Interviewer: The target is a response regulator from Verrucomicrobiota: MNKRKILVIDDEEGFTRLVKLNLEKTGRFEVKAENDALRCLQTARDFQPDLILLDIVMPGKDGGEVLAELQQDLALKDVPVIFLTATVTLKGVEAQGGFIRDMPFLAKPVDPKTLVRRIEEELEHSGR

The starting nanobody, numbered sequentially, is: QVQLVESGGGLVQPGGSLRLSCVASGFISSSDTINWFRQAPGKEREFVAGVVGWYGKTYYADSVKGRFTVSRDDAKNTVYLQMNSLKPEDTGVYYCKRSNFITFEYLWGQGTQVTVSS

Predicted complex (target, then binder):
Amino acid sequence: MNKRKILVIDDEEGFTRLVKLNLEKTGRFEVKAENDALRCLQTARDFQPDLILLDIVMPGKDGGEVLAELQQDLALKDVPVIFLTATVTLKGVEAQGGFIRDMPFLAKPVDPKTLVRRIEEELEHSGR
Amino acid sequence: QVQLVESGGGLVQPGGSLRLSCVASGFISSSDTINWFRQAPGKEREFVAGVVGWYGKTYYADSVKGRFTVSRDDAKNTVYLQMNSLKPEDTGVYYCKRSNFITFEYLWGQGTQVTVSS
Repeated sequence: MNKRKILVIDDEEGFTRLVKLNLEKTGRFEVKAENDALRCLQTARDFQPDLILLDIVMPGKDGGEVLAELQQDLALKDVPVIFLTATVTLKGVEAQGGFIRDMPFLAKPVDPKTLVRRIEEELEHSGR
Repeated sequence: QVQLVESGGGLVQPGGSLRLSCVASGFISSSDTINWFRQAPGKEREFVAGVVGWYGKTYYADSVKGRFTVSRDDAKNTVYLQMNSLKPEDTGVYYCKRSNFITFEYLWGQGTQVTVSS
């Protein structure tokens, strides 16, 4: 069975390294980290991920802007995205009564087992 | 219609200070991020600093860390960029950008010129 390809986009290098380590340790994922929001589209094109973990608040370009770029790319527009956000940011979103543009999201810090479960759920929903 | 207006630019000597203001004509919500960018002649617009409205979390480009401070005054719908220890390489047009991470809408200001020169 081929490993599923996960792209994690987050400006915090320690976080992306930890996510990569925890996911690859399962033997079920190949993980690429991208810490520069301005390079995300090219990295995604080169890597061809099965799922993207996307931080919302990043220097220069936020996760919504990255999502918009991904959605305009014919090869990437159907790749499932899970937003990652600080717990306090998530509470603000929930208080305003919404999902972030109907996208799933997880609060940081995220437990590795919860992260794996949510990734597998989203891959199943997308038929990937 | 919401607009962003930058002010406070000018000519300053190396080592000097300036305080830029970005005033929004409409409400700046807790889901807004305000980023400062700059553009030197012949170069691409580059990120300088930003503030998220929820808890005032701030971000800085490496080239300005320790010299620049971004802050937010919600009562005045204003974000400030305090620029200290200015260098000639800080010269450029400074823009503020409002991004909303719930609606994924964004808006640019018109810019204010900063020139650092002896």

Designer: Every structure and outcome here is computed, not measured.

Interviewer: The first candidate makes W54L and Y55T in CDR2. The starting design has no reliable pose to show their old contacts. Is this predicted to bind at least as well?

Designer: Yes, better, and it becomes the template. A pose emerges, with L54 grazing the target's V88 and T89, and T55 making no consistent contact. Shedding aromatic bulk may let the loop fit.

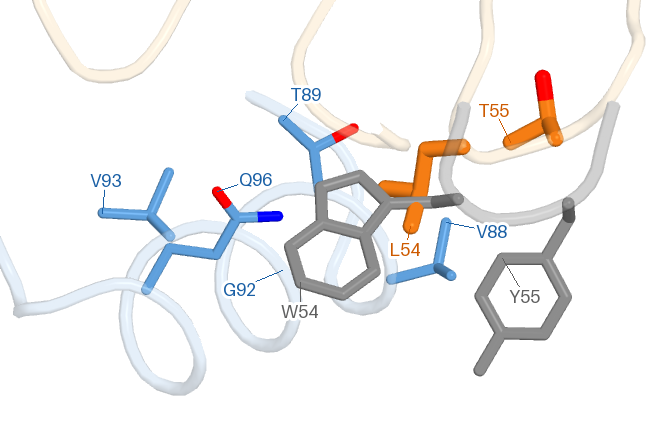
W54L and Y55T near target V88 and T89, with old side chains gray, new ones orange and target residues blue. Throughout, dashed lines are the polar contacts of just the one model drawn; the discussion ignores those that don't recur across predictions.

Interviewer: In CDR3, F101 rests on target I56, V57 and T89, F104 on G64, F83 and F99, and Y106 on E65. Are F101Y, F104R and Y106M a predicted upgrade?

Designer: No, a large downgrade, with no dependable pose. A hydroxyl and a charge probably suit those greasy surfaces poorly.

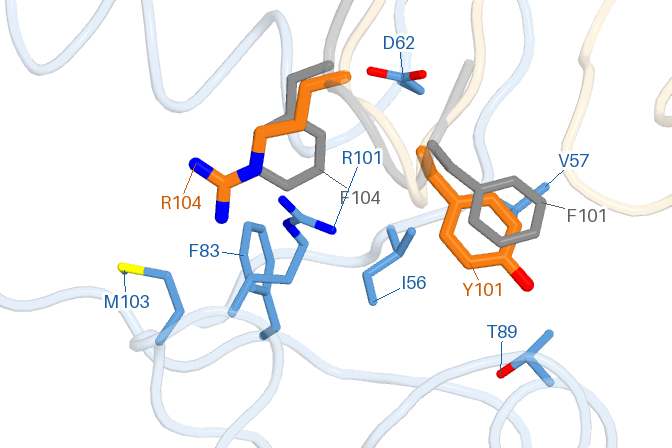
F101Y and F104R near target I56, V57 and F83.

Interviewer: Do S30H, at a CDR1 residue with no regular contact, and F104L, against target G64, F83 and F99, weaken predicted binding?

Designer: Yes, and the pose becomes uncertain. Leucine stays hydrophobic, but its branched shape may fit poorly. S30H could also be responsible.

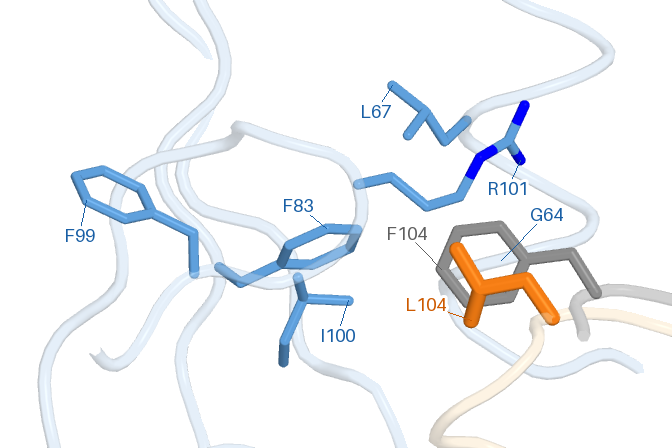
F104L near target G64, F83 and F99.

Interviewer: L54 grazes target V88 and T89, while I102 lies against V93 and Q96. How do L54W and I102L affect the computed favorability of binding?

Designer: It drops sharply, leaving no credible pose. I suspect the tryptophan, which the unsettled starting design also has, though neither mutation is isolated.

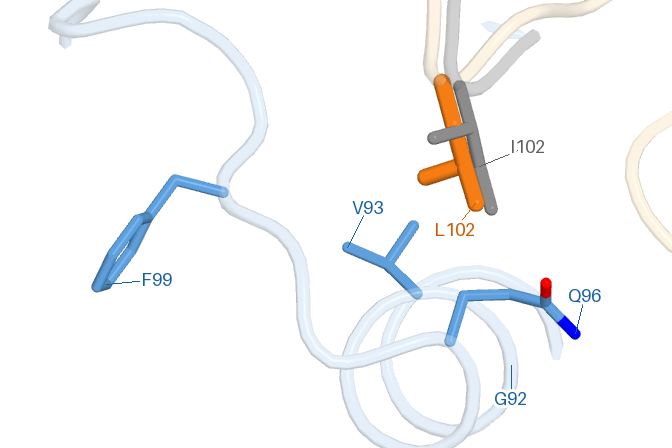
I102L near target V93 and Q96.

Interviewer: Are L54F, beside target V88 and T89, and Y106N, replacing the ring against E65, predicted to be deleterious?

Designer: Yes, and the binder has no clear placement. Position 54 may dislike rings, or asparagine may cover too little of E65.

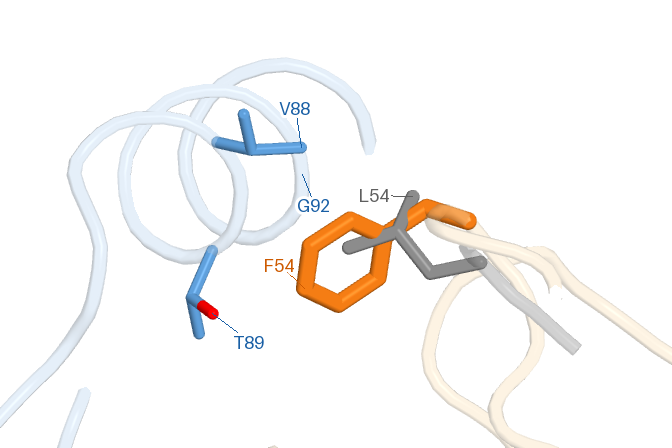
L54F near target V88 and T89.

Interviewer: S31 has no stable contact, and F101 meets target I56, V57 and T89. Do S31A and F101P at least match the template's predicted binding?

Designer: No, they fall short, without a trustworthy pose. Proline removes the aromatic ring and constrains the backbone, which plausibly disrupts CDR3.

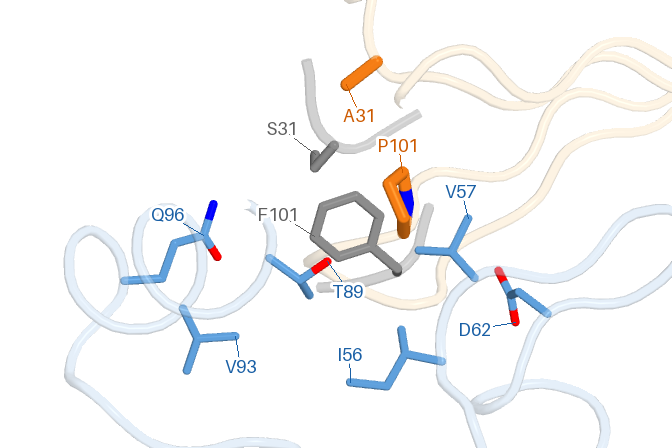
F101P and S31A near target I56, V57, T89 and Q96.

Interviewer: CDR2's Y59 touches target D11 and P59, and I102 touches V93 and Q96. Are Y59V and I102V a predicted upgrade?

Designer: No, a sideways move, so the template stays. V59 keeps target P59, while V102 only brushes V93, Q96, G98 and F99. Neither larger side chain seems essential.

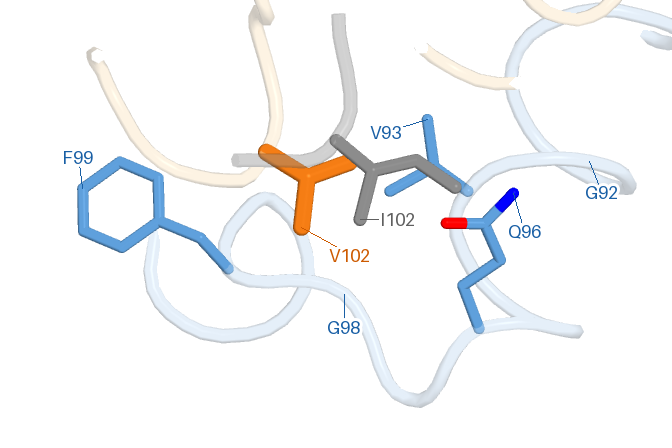
I102V near target V93, Q96, G98 and F99.

Interviewer: N100 just reaches target D62, and F104 sits on G64, F83 and F99. Do N100Y and F104S give a weaker binder in the predictions?

Designer: Yes, weaker, with no settled pose. Serine would leave that hydrophobic patch uncovered, and tyrosine might crowd the loop.

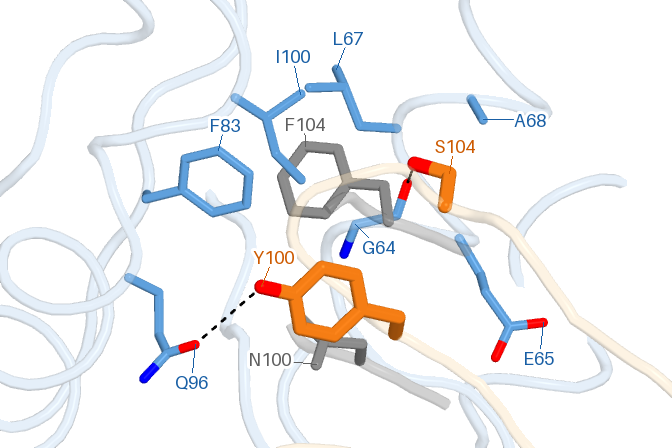
F104S and N100Y near target G64, E65 and F83.

Interviewer: How does computed favorability respond to Y59H, against target D11 and P59, with N100K, at the edge of D62?

Designer: It goes down, and the pose is unreliable. Lysine near aspartate sounds attractive, but nearby opposite charges don't guarantee a salt bridge. The contacts don't explain this loss.

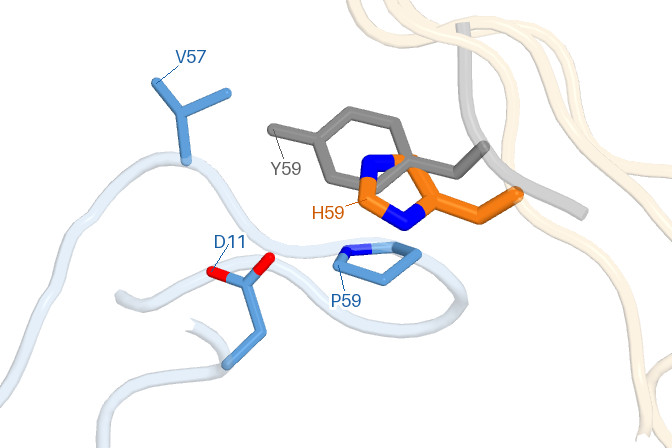
Y59H near target D11, V57 and P59.

Interviewer: CDR1's N35 hydrogen-bonds to the target's G60 backbone, S99 hydrogen-bonds to E65, and T103 has no lasting contact. Are N35R, S99R and T103N deleterious in the model?

Designer: Yes, severely, and no convincing pose remains. Despite the acidic neighbors, the arginines may be too long for spaces that held small residues.

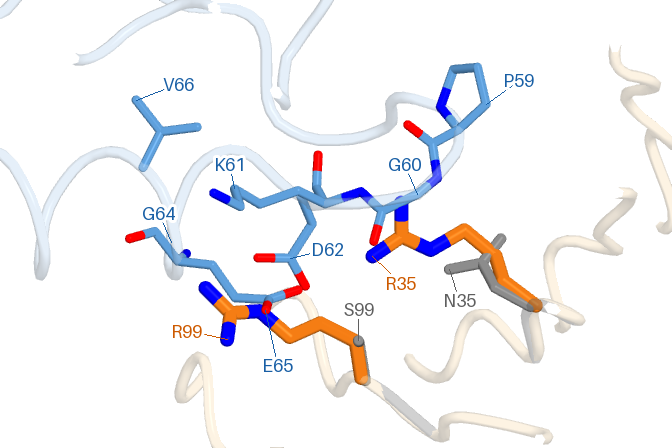
N35R and S99R, overlaid on the template's pose, near target G60, D62 and E65.

Interviewer: I102 contacts target V93 and Q96, and F104 contacts G64, F83 and F99. Do I102S and F104M reach the template's predicted level?

Designer: Yes, and surpass it, making a new template. S102 meets target G98, and M104 meets G64 and I100. Binder S31, Y59 and F101 gain Q96, V57 and G64 respectively, while F37 loses L38 and F101 loses T89. Flexible, unbranched methionine may fit where leucine apparently doesn't, though I102S could contribute.

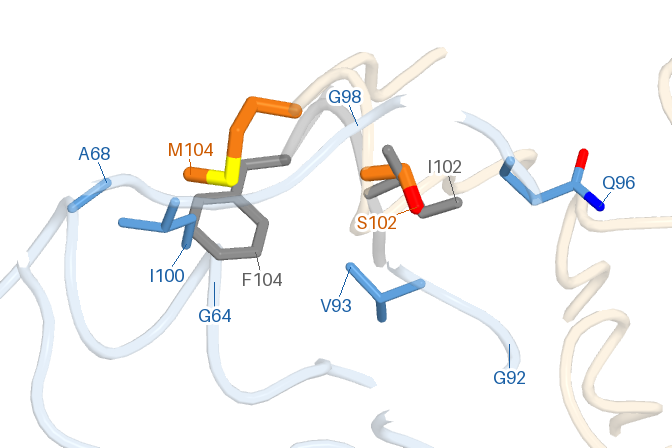
F104M and I102S near target G64, G98 and I100.

Interviewer: T55 now skims target V88 and T89, S102 touches G98, and Y106 packs and hydrogen-bonds with D62 and E65's backbone. Are T55S, S102G and Y106F a predicted upgrade?

Designer: No, a major downgrade, with the pose in doubt. Phenylalanine lacks the hydrogen-bonding hydroxyl, glycine may loosen CDR3, and serine drops a methyl. Any could matter.

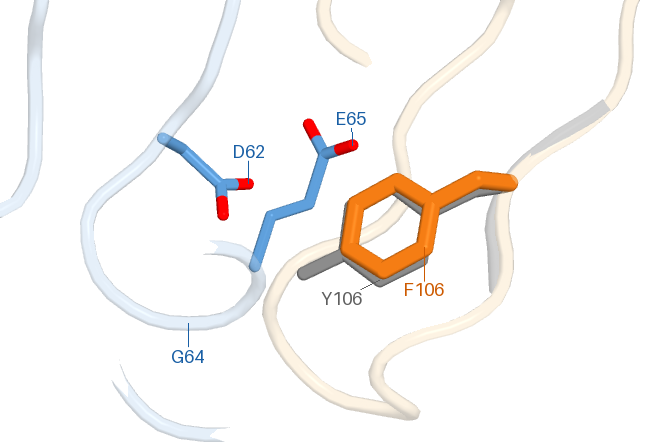
Y106F, overlaid on the template's pose, near target D62 and E65.

Interviewer: S99 now only brushes target D62 and E65, and S102 sits by G98. Do S99G and S102L weaken predicted binding?

Designer: They strengthen it, in fact, and both enter the template. G99 grazes target D62, while L102 covers V93 and Q96. Binder F37 and F101 regain L38 and T89, though S31 loses Q96, L54 loses G92 and Y59 loses V57. Leucine plausibly buries more surface, and its acceptance adds suspicion against tryptophan in the earlier L54W and I102L pair.

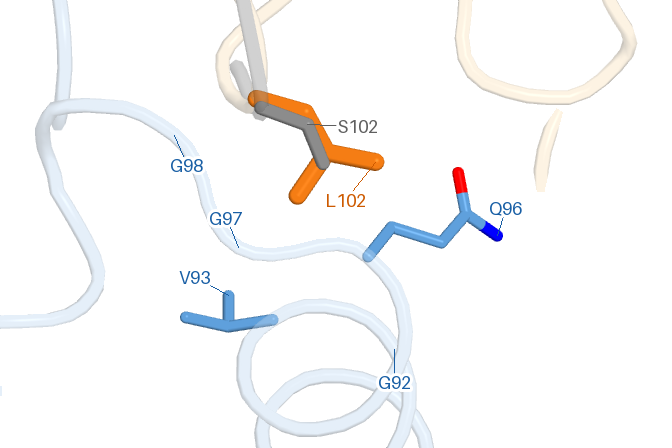
S102L near target V93, Q96 and G98.

Interviewer: T33 has no persistent contact, N35 hydrogen-bonds to the target's G60 backbone, and CDR2's V52 touches V57. What do T33S, N35F and V52T do to computed favorability?

Designer: It rises, and this becomes the template. F35 lies on target P59 and G60, T52 keeps V57, and S33 stays uninvolved. Binder T55 gains V57, while F101 trades T89 for G63 and a backbone hydrogen bond to D62. A flat ring over proline and glycine may outweigh the lost hydrogen bond, but the three mutations aren't separated.

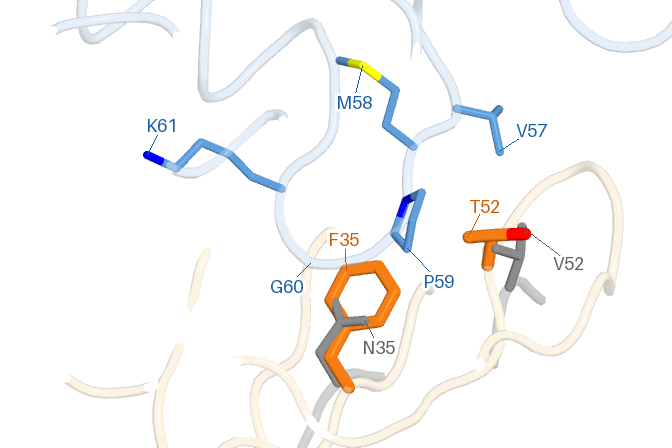
N35F and V52T near target V57, P59 and G60.

Interviewer: Y59 rests on target P59, and Y106 hydrogen-bonds to D62 and E65's backbone. Are Y59F and Y106I predicted to be deleterious?

Designer: No, about neutral, so the template stands. F59 spans target V57, M58 and P59, while I106 only packs against E65. Binder S30 and S31 reach Q96 and L54 reaches V93, but T55 loses V57, L102 loses V93 and F101 loses its backbone bond. The gains may offset the losses, and Y106's hydrogen bonds appear dispensable here.

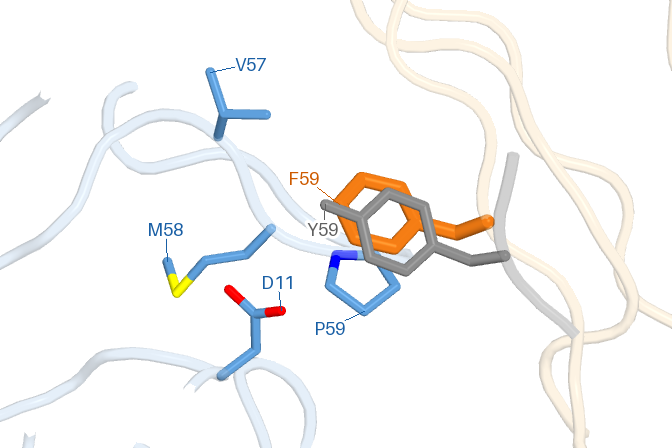
Y59F near target V57, M58 and P59.

Interviewer: L54 and T55 both lean on target V57, and Y106 bonds with D62 and E65. Do L54E, T55S and Y106Q at least equal the template's predicted binding?

Designer: No, they fall far short, with no secure pose. A charge against valine is a likely penalty, though T55S also appears in another sharply worse candidate.

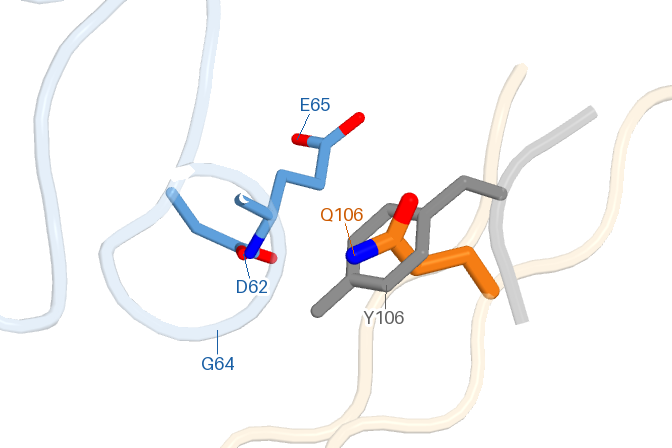
Y106Q near target D62, G64 and E65.

Interviewer: Which design comes out best?

Designer: The one carrying T33S, N35F, V52T, W54L, Y55T, S99G, I102L and F104M. It has a confident modelled interface and is predicted to bind far better than the start: QVQLVESGGGLVQPGGSLRLSCVASGFISSSDSIFWFRQAPGKEREFVAGVTGLTGKTYYADSVKGRFTVSRDDAKNTVYLQMNSLKPEDTGVYYCKRGNFLTMEYLWGQGTQVTVSS

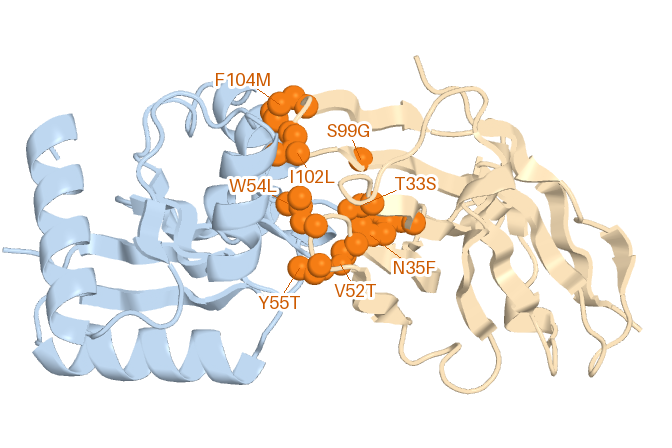
The final complex, with target pale blue, binder pale orange and side chains differing from the start as orange spheres.

Interviewer: What does this target want from a binder?

Designer: The predictions favor mostly hydrophobic coverage of its I56 to E65 stretch and neighboring patch. Binder F101 is central, touching I56, D62 to G64, F83, V93 and I100. Beside it, flexible M104 covers G64 and F99, and L102 covers V93, Q96 and G98, although smaller residues are tolerated at 102.

Around target P59 and G60, they favor aromatic rings: binder F35, framework F37 and F47, and Y59, where valine or phenylalanine also serves. Modest, uncharged T52, L54 and T55 surround target V57. For polar anchors, binder K97 forms a salt bridge with E65 and bonds to G60's backbone, while Y106 bonds to D62 and E65.

The predictions argue against rings or charge at binder position 54, replacing F101, arginine, serine or leucine at 104, and long side chains at 99 and 100. These mutations all come in combinations, so each warning is an inference.